# Substitutions in a minibinder designed against a CheW-like protein

The binder covers a surface built mostly from β-strands on its target, a CheW-like domain-containing protein from Bacillota. Valines and isoleucines form a nonpolar patch there, bordered by charged side chains, glutamines and exposed backbone groups that can form hydrogen bonds.

Target sequence: MQVVVFKIGKEEYGVDIQRVQEIVLDQKRTKLPNFAEYMEGVINLRGIIIPVLNLAIKFNLVAGEDAKSTRLIVLNLEDDKKIAIIADEVTEVLTITEQEIENIDNFTQTTNKHCISGIAKLKDKLVILLEVGSIVDAEELPKIDLELLESKTAK

Starting binder, 75 residues: GPNYDDYSFEEYVEVAKENGVIPKGLKTKKDILEFLEEFAEKGKFAPIKDLYIRDVARNVYIQLKKEKKKEEENQ

Structure prediction before any mutation:
Amino acid sequence: MQVVVFKIGKEEYGVDIQRVQEIVLDQKRTKLPNFAEYMEGVINLRGIIIPVLNLAIKFNLVAGEDAKSTRLIVLNLEDDKKIAIIADEVTEVLTITEQEIENIDNFTQTTNKHCISGIAKLKDKLVILLEVGSIVDAEELPKIDLELLESKTAK
Amino acid sequence: GPNYDDYSFEEYVEVAKENGVIPKGLKTKKDILEFLEEFAEKGKFAPIKDLYIRDVARNVYIQLKKEKKKEEENQ
């Protein structure tokens, strides 16, 4: 399988390339009221309104501070829904083999919602593999009314 | 830096060719994909020093892999 590898702070994460639309530059969010702290707001990417999620906040991690390397990774969810996640850096796009992936069963006993699908053991590093469909529930995403947003974010 | 957020796939490919990442002689999506498979196999995206060109090259590969998967699902 191929994965897009990225950093949040010092740790490396991977998502299945088949769930990735593209890597784009960091962009100013339009904030939405009354959403979870990790909901940074929305962006307008070529006319599509996309929620931006701060996984450092959602996973209680320490984020990096280098703005030049910061990217958004646009992900496809079910039913043509999209999200963007914040990467401190996108480091690699790699082919990984099943022999490089550790069993997930040892990591399923967390008290939080489980979005880890496995750990890839590469050369001298570990990559935490995320299940994109489990990062967020559909109920946690804004129901985006285009009429409401056109007065603030139309670009 | 260049604003590639509005790029079409063809624009991504042209930028990658102009910057020497993808050979200019590769004409088809199949040939470009076969060339870039080595990049994913051997981690050759990461050494691309220009962060924008690195993103462009990765976005070409991402789109080609997804299109290949869709074609396989339609057969």

The binder's third helix lies across the patch, where its Arg58, Tyr61 and Ile62 together cover target Ile17, Val20, Ile23, Val90 and Val93. On the same helix, Arg54 and Asp55 form salt bridges with target Glu89 and Arg71, respectively. The second helix and the loop after it meet target Val93 and Thr95, while the N-terminal loop rests against target Val24 and Leu25.

All structures and outcomes here are computed rather than measured, with each effect judged by comparing predicted interfaces. Each trial modifies the template, meaning the best design so far.

## 1. A40S and K66M

Together, A40S and K66M are predicted to be deleterious. In the second helix, binder Ala40 makes a backbone-to-backbone hydrogen bond with target Thr95, whereas serine bonds to the backbone of target Val93. In the third helix, Lys66 touches target Val20 and bonds to its backbone; methionine has no side-chain donor and only grazes target Gln21. Either change could be responsible, and neither is kept.

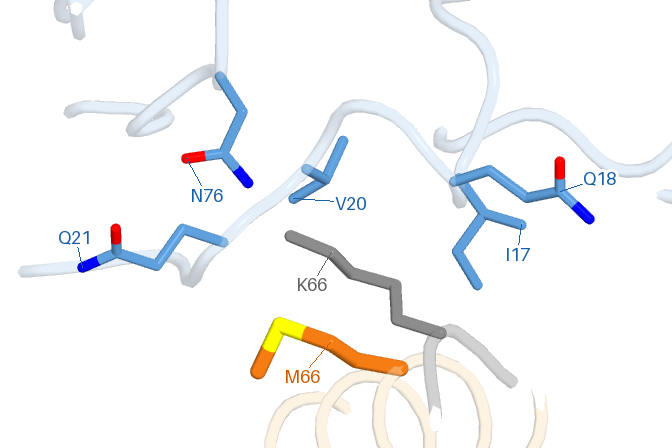
K66M beside target Ile17, Gln18, Val20 and Gln21, with the old side chain gray, the new one orange and target residues blue. Only one of the repeated predictions is pictured each time, with dashes for its possible hydrogen bonds; the text goes by what most predictions agree on, which may be fewer bonds.

## 2. K69N

K69N is predicted to be neutral. Binder Lys69, late in the third helix, rests against target Gln18, and asparagine keeps that contact while adding a hydrogen bond. Elsewhere, binder Arg54 loses its salt bridge with target Glu89. These changes may offset each other, or a bond at the rim may be worth little in competition with water. The template is unchanged.

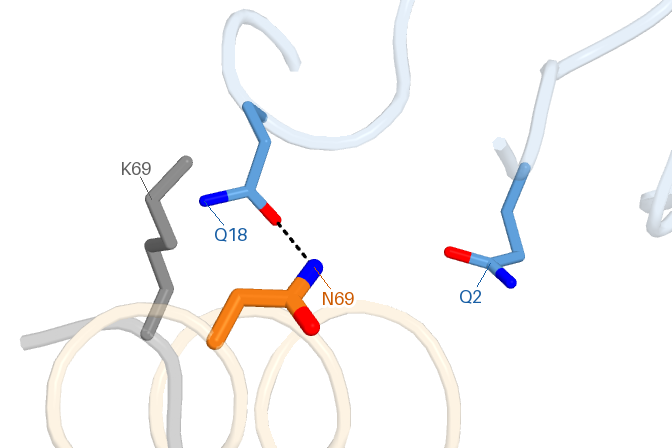
K69N with target Gln2 and Gln18.

## 3. Y52H

Y52H gives a poorer predicted binder and is dropped. Binder Tyr52, in the third helix, has no consistent contact with the target, and histidine only brushes target Arg71. The N-terminal loop loses the contact between its Tyr4 and target Val24, and the hydrogen bond between its Asp5 and target Gln27. Tyr52 may therefore act indirectly, by helping to position that loop.

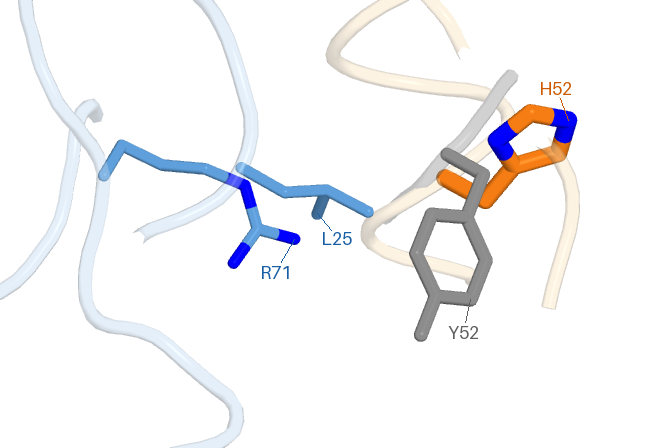
Y52H with target Leu25 and Arg71.

## 4. Y61F

Y61F is predicted to be beneficial and enters the template. Both rings lie against target Gln2, Ile17 and Val93, so removing the hydroxyl costs this third-helix position no partner. Phenylalanine may simply suit the largely nonpolar site better. Contacts also appear elsewhere: binder Glu37 hydrogen-bonds to target Gln2, and binder Asn3 and Ala46 meet target Leu25 and Glu92, respectively.

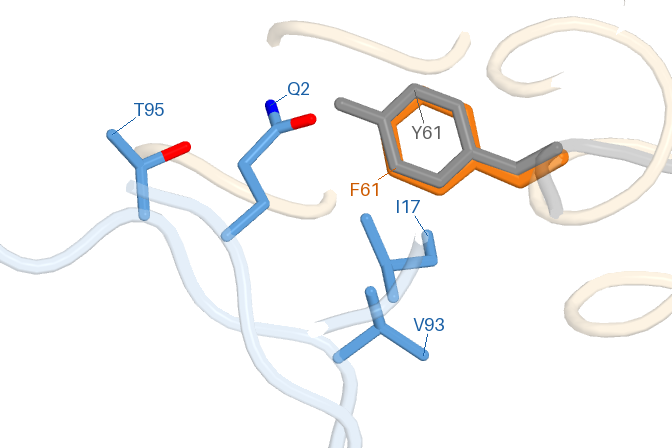
Y61F with target Gln2, Ile17, Val93 and Thr95.

## 5. P2L and F61M

With P2L and F61M, the design is far less likely to bind, by the model. In the template, Pro2 of the N-terminal loop only skims target Leu25, while Phe61 covers target Gln2, Ile17 and Val93. The variant cannot be placed reliably, so its contacts are unknown. Exchanging a rigid ring for flexible methionine is a plausible cause, but the proline change is not excluded. Both are discarded.

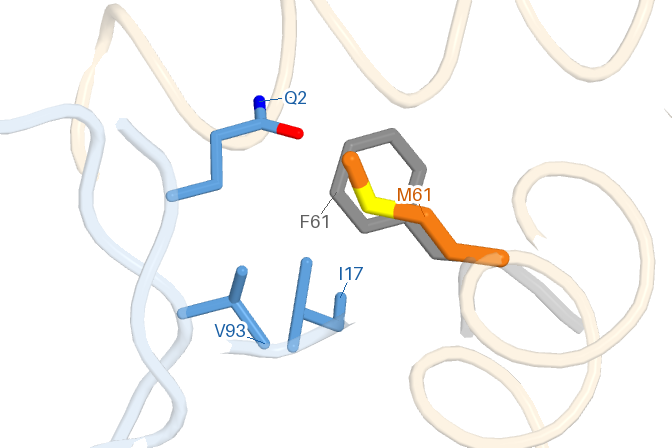
F61M with target Gln2, Ile17 and Val93.

## 6. A40L

A40L is predicted to be strongly deleterious. Binder Ala40 sits against target Leu94, close enough to the strand for its backbone to bond with that of target Thr95. Leucine yields no dependable model of the complex. Such a close approach probably leaves little room for a large, branched side chain, and the template keeps alanine.

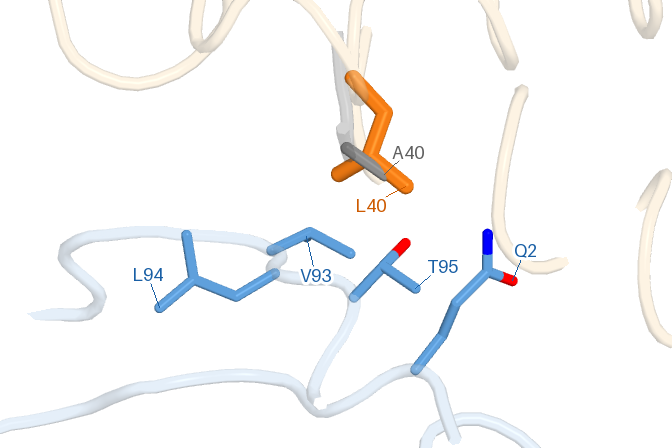
A40L with target Gln2, Val93, Leu94 and Thr95.

## 7. F45V and R58K

Combining F45V with R58K produces a much poorer predicted binder. In the template, loop residue Phe45 contacts target Val93, while Arg58 lies across target Ile23, Val90 and Val93 and bonds to the Val90 backbone. Both replacements are smaller and may cover the nonpolar patch less fully. The variant's placement is too uncertain to check this or to separate the effects, and neither substitution is retained.

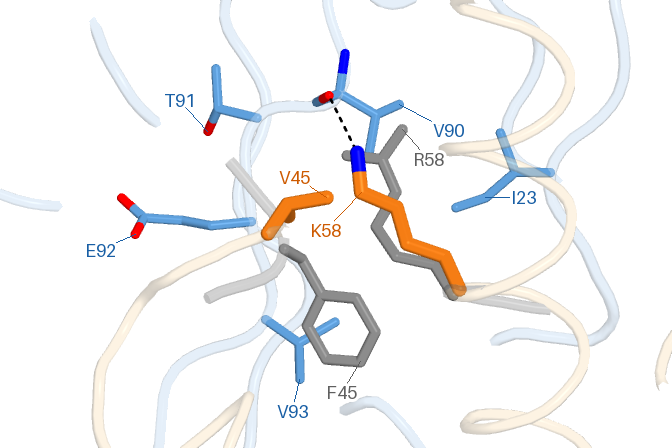
R58K and F45V with target Ile23, Val90, Glu92 and Val93.

## 8. K44E

K44E makes binding much less likely in the model. Binder Lys44, in the loop after the second helix, lightly touches target Glu92, whereas glutamate finds no lasting partner. Binder Ala40 also loses its contacts with target Leu94 and Thr95. Reversing the charge beside an acidic target residue may repel the loop and disturb the adjoining helix. Lys44 stays.

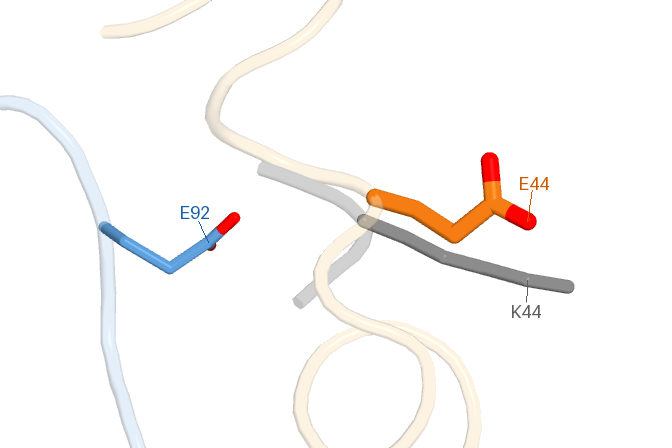
K44E with target Glu92.

## 9. D5E and D6N

The pair D5E and D6N gives a better predicted binder, which becomes the template. In the N-terminal loop, Glu5 keeps the aspartate's contacts with target Gln27, Leu45 and Arg46 but gives up those with Val24 and Leu25. Binder residue 6 makes only marginal contact with target Arg46 in either form. Farther away, the backbone of binder Lys44 gains a hydrogen bond to target Glu92. These contacts do not clearly explain the improvement, and neither substitution can be credited alone.

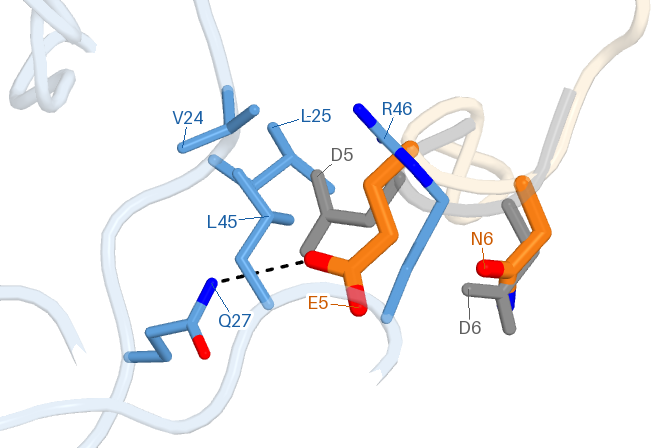
D5E and D6N with target Val24, Leu25, Gln27, Leu45 and Arg46.

## 10. K65Y

A large deleterious effect is predicted for K65Y. Binder Lys65, in the third helix, lies against target Gln2 and Ile17 and hydrogen-bonds to the glutamine. Tyrosine touches both but lacks the bond. Binder Glu37 also loses its bond to target Gln2, and binder Ala40 parts from target Leu94 and Thr95. Accommodating tyrosine may shift the second helix, so the cost could be indirect. The template keeps lysine.

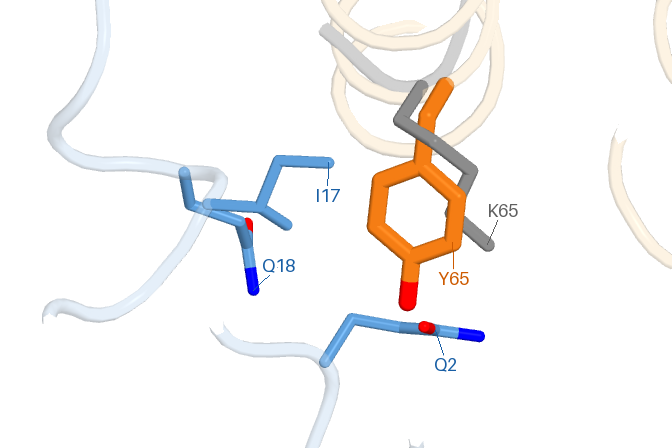
K65Y with target Gln2, Ile17 and Gln18.

## 11. A46T

The A46T variant is a poorer predicted binder and is set aside. Binder Ala46 bonds through its backbone to target Glu92, while threonine bonds to the backbone of target Thr91. Its loop neighbors Lys44 and Phe45 also lose their backbone bonds to target Glu92. The β-branched side chain may favor a loop shape that fits this strand less well.

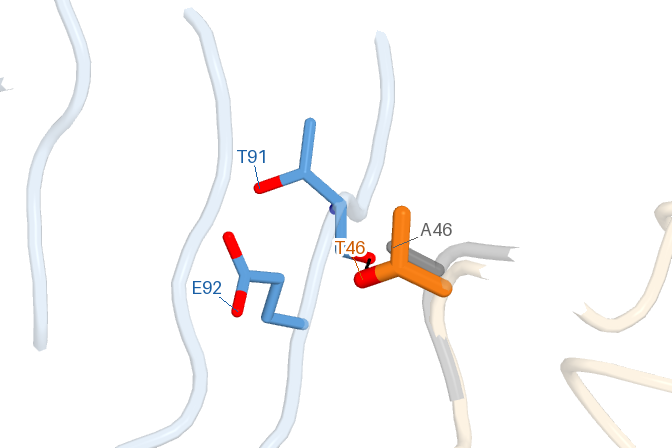
A46T with target Thr91 and Glu92.

## 12. R58M

By the model, R58M makes the design more likely to bind, and it is carried forward. Methionine gives up the arginine's hydrogen bond to the backbone of target Val90, but still covers target Ile23, Val90 and Val93 and also reaches Glu92. A long, uncharged side chain plausibly fills this patch without the cost of burying a charge. Binder Arg54 gains a bond to the backbone of target Thr91, although binder residues 44 to 46 lose their backbone bonds to target Glu92.

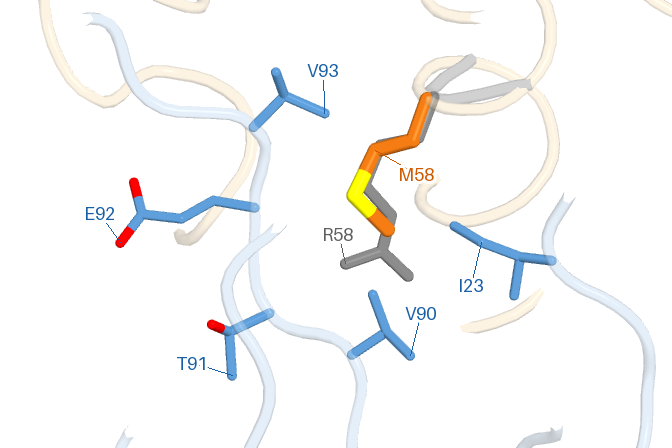
R58M with target Ile23, Val90, Glu92 and Val93.

## 13. K69S

K69S leaves predicted binding about the same, and the template stands. Serine replaces the lysine's packing against target Gln18 with a hydrogen bond to that residue. As with asparagine earlier, the new bond brings no evident benefit, suggesting that this peripheral position accepts various polar side chains.

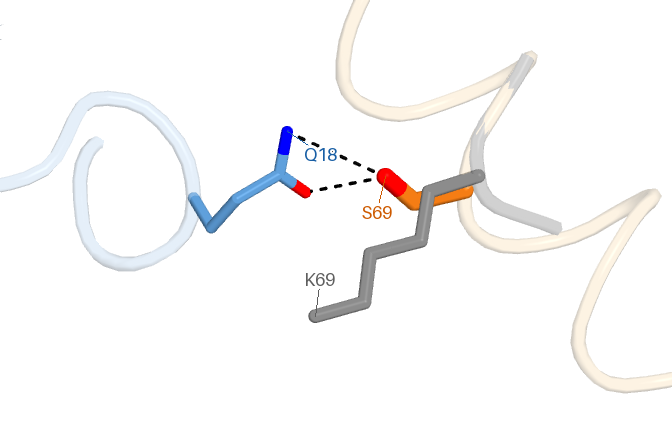
K69S with target Gln18.

## 14. R54Y

R54Y is predicted to be highly deleterious. Binder Arg54 forms a salt bridge with target Glu89 and bonds to the backbone of target Val90 and Thr91. Tyrosine stays on that strand, bonding to the backbone at Thr91 and Glu92, but carries no charge. Binder Lys49 takes over the salt bridge without rescuing the design, so arginine's particular fit may matter more than the ion pair alone. Losses in the N-terminal loop may contribute too. Arg54 is retained.

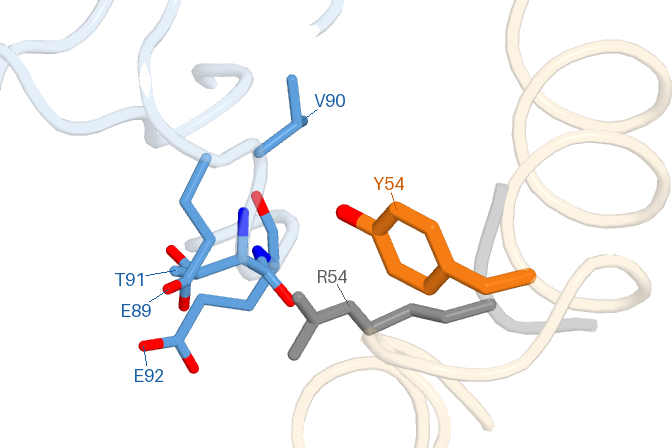
R54Y with target Glu89, Val90, Thr91 and Glu92.

## 15. F45L

The predicted effect of F45L is neutral. Leucine contacts target Glu92 and Val93 just as phenylalanine does, suggesting that this loop position can manage without an aromatic ring. Binder Ala40 loses its contacts with target Val93, Leu94 and Thr95 at no clear cost, so similar losses are unlikely to explain K44E or K65Y by themselves. The template keeps Phe45.

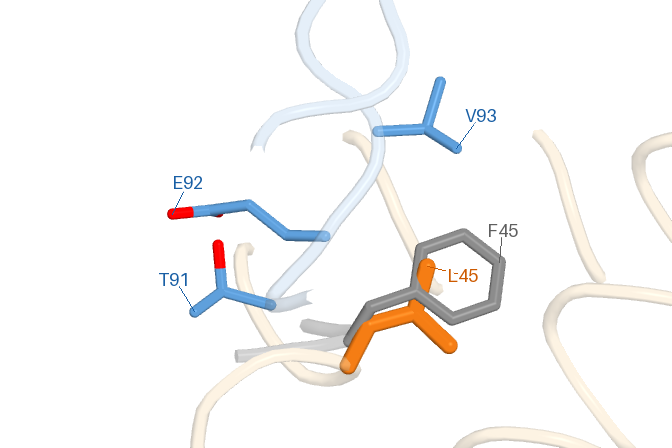
F45L with target Thr91, Glu92 and Val93.

## 16. A46Q

A46Q is neither a better nor a poorer predicted binder, and it is not adopted. Glutamine rests against target Glu92 as alanine does, while binder Arg54 loses its bond to the backbone of target Thr91. The loop apparently has room for a longer side chain. Threonine's earlier penalty may thus reflect branching more than size, though it arose on a different template.

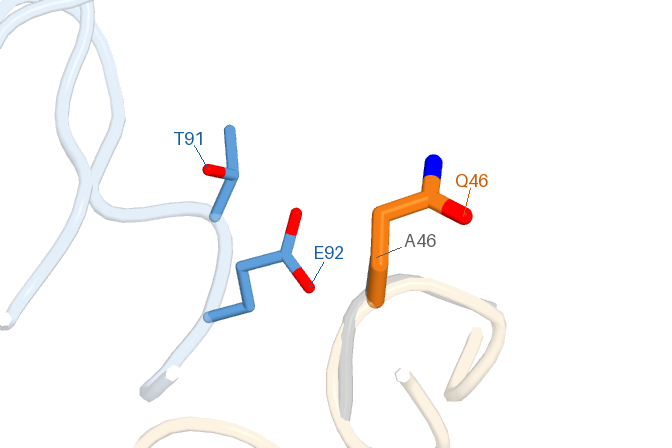
A46Q with target Thr91 and Glu92.

## 17. K65F

With K65F, the design is about as likely to bind, by the model. Phenylalanine spreads over target Gln2, Ile17 and Gln18, perhaps compensating for the lost hydrogen bonds from binder Lys65 and Glu37 to target Gln2. A ring is therefore tolerated, and tyrosine's penalty may stem from its hydroxyl or from the earlier template. Lys65 remains.

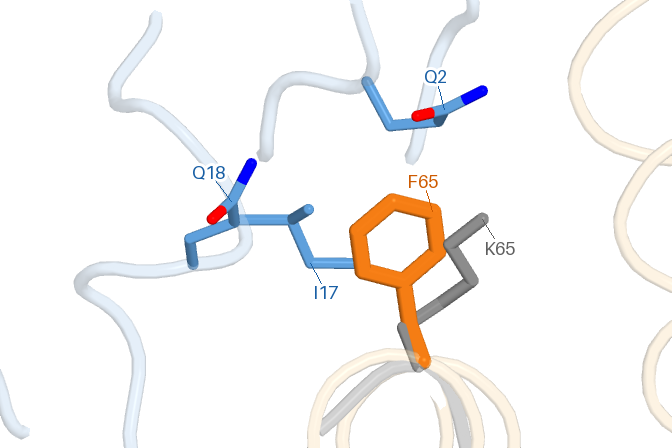
K65F with target Gln2, Ile17 and Gln18.

## 18. A46D and F61K

A46D and F61K together give a far poorer predicted binder, with no trustworthy placement on the target. Aspartate introduces a negative charge where binder Ala46 touches target Glu92. Lysine introduces a positive one where binder Phe61 covers the nonpolar target Ile17 and Val93. Repulsion, charge burial or both could account for the result, and the template is unchanged.

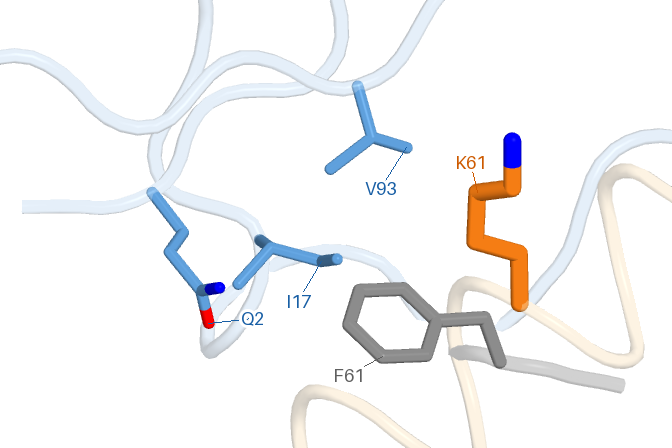
F61K with target Gln2, Ile17 and Val93.

## The final design and the target's preferences

The best design is the template from trial 12, carrying D5E, D6N, R58M and Y61F. It is a far better predicted binder than the starting design, and its interface is modelled with confidence.

Final sequence: GPNYENYSFEEYVEVAKENGVIPKGLKTKKDILEFLEEFAEKGKFAPIKDLYIRDVAMNVFIQLKKEKKKEEENQ

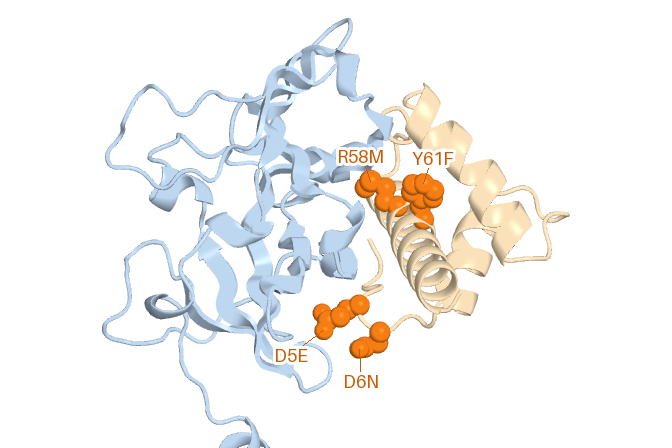
The final complex, with the target pale blue, the binder pale orange and side chains that differ from the start as orange spheres.

The predictions favor a nonpolar center on the binder's third helix. Met58 and Phe61, alongside the unvaried Ile62, cover the patch around target Ile17, Ile23, Val90 and Val93. At its border they favor Arg54 over tyrosine, plausibly because arginine engages both target Glu89 and the adjacent backbone. The salt bridge from binder Asp55 to target Arg71 persists, though its value is untested.

Around this center, the model prefers a small alanine at binder position 40 and lysine over glutamate at 44, and accepts phenylalanine or leucine at 45 and alanine or glutamine at 46. Glu5 and Asn6 are favored as a pair in the N-terminal loop. Position 65 accepts lysine or phenylalanine, and position 69 several polar residues.

The predictions argue against leucine at binder position 40, an acidic residue at 44 near target Glu92, threonine at 46, histidine at 52 and tyrosine at 54 or 65. They also suggest keeping the ring at 61, although both designs that lack it carry a second substitution.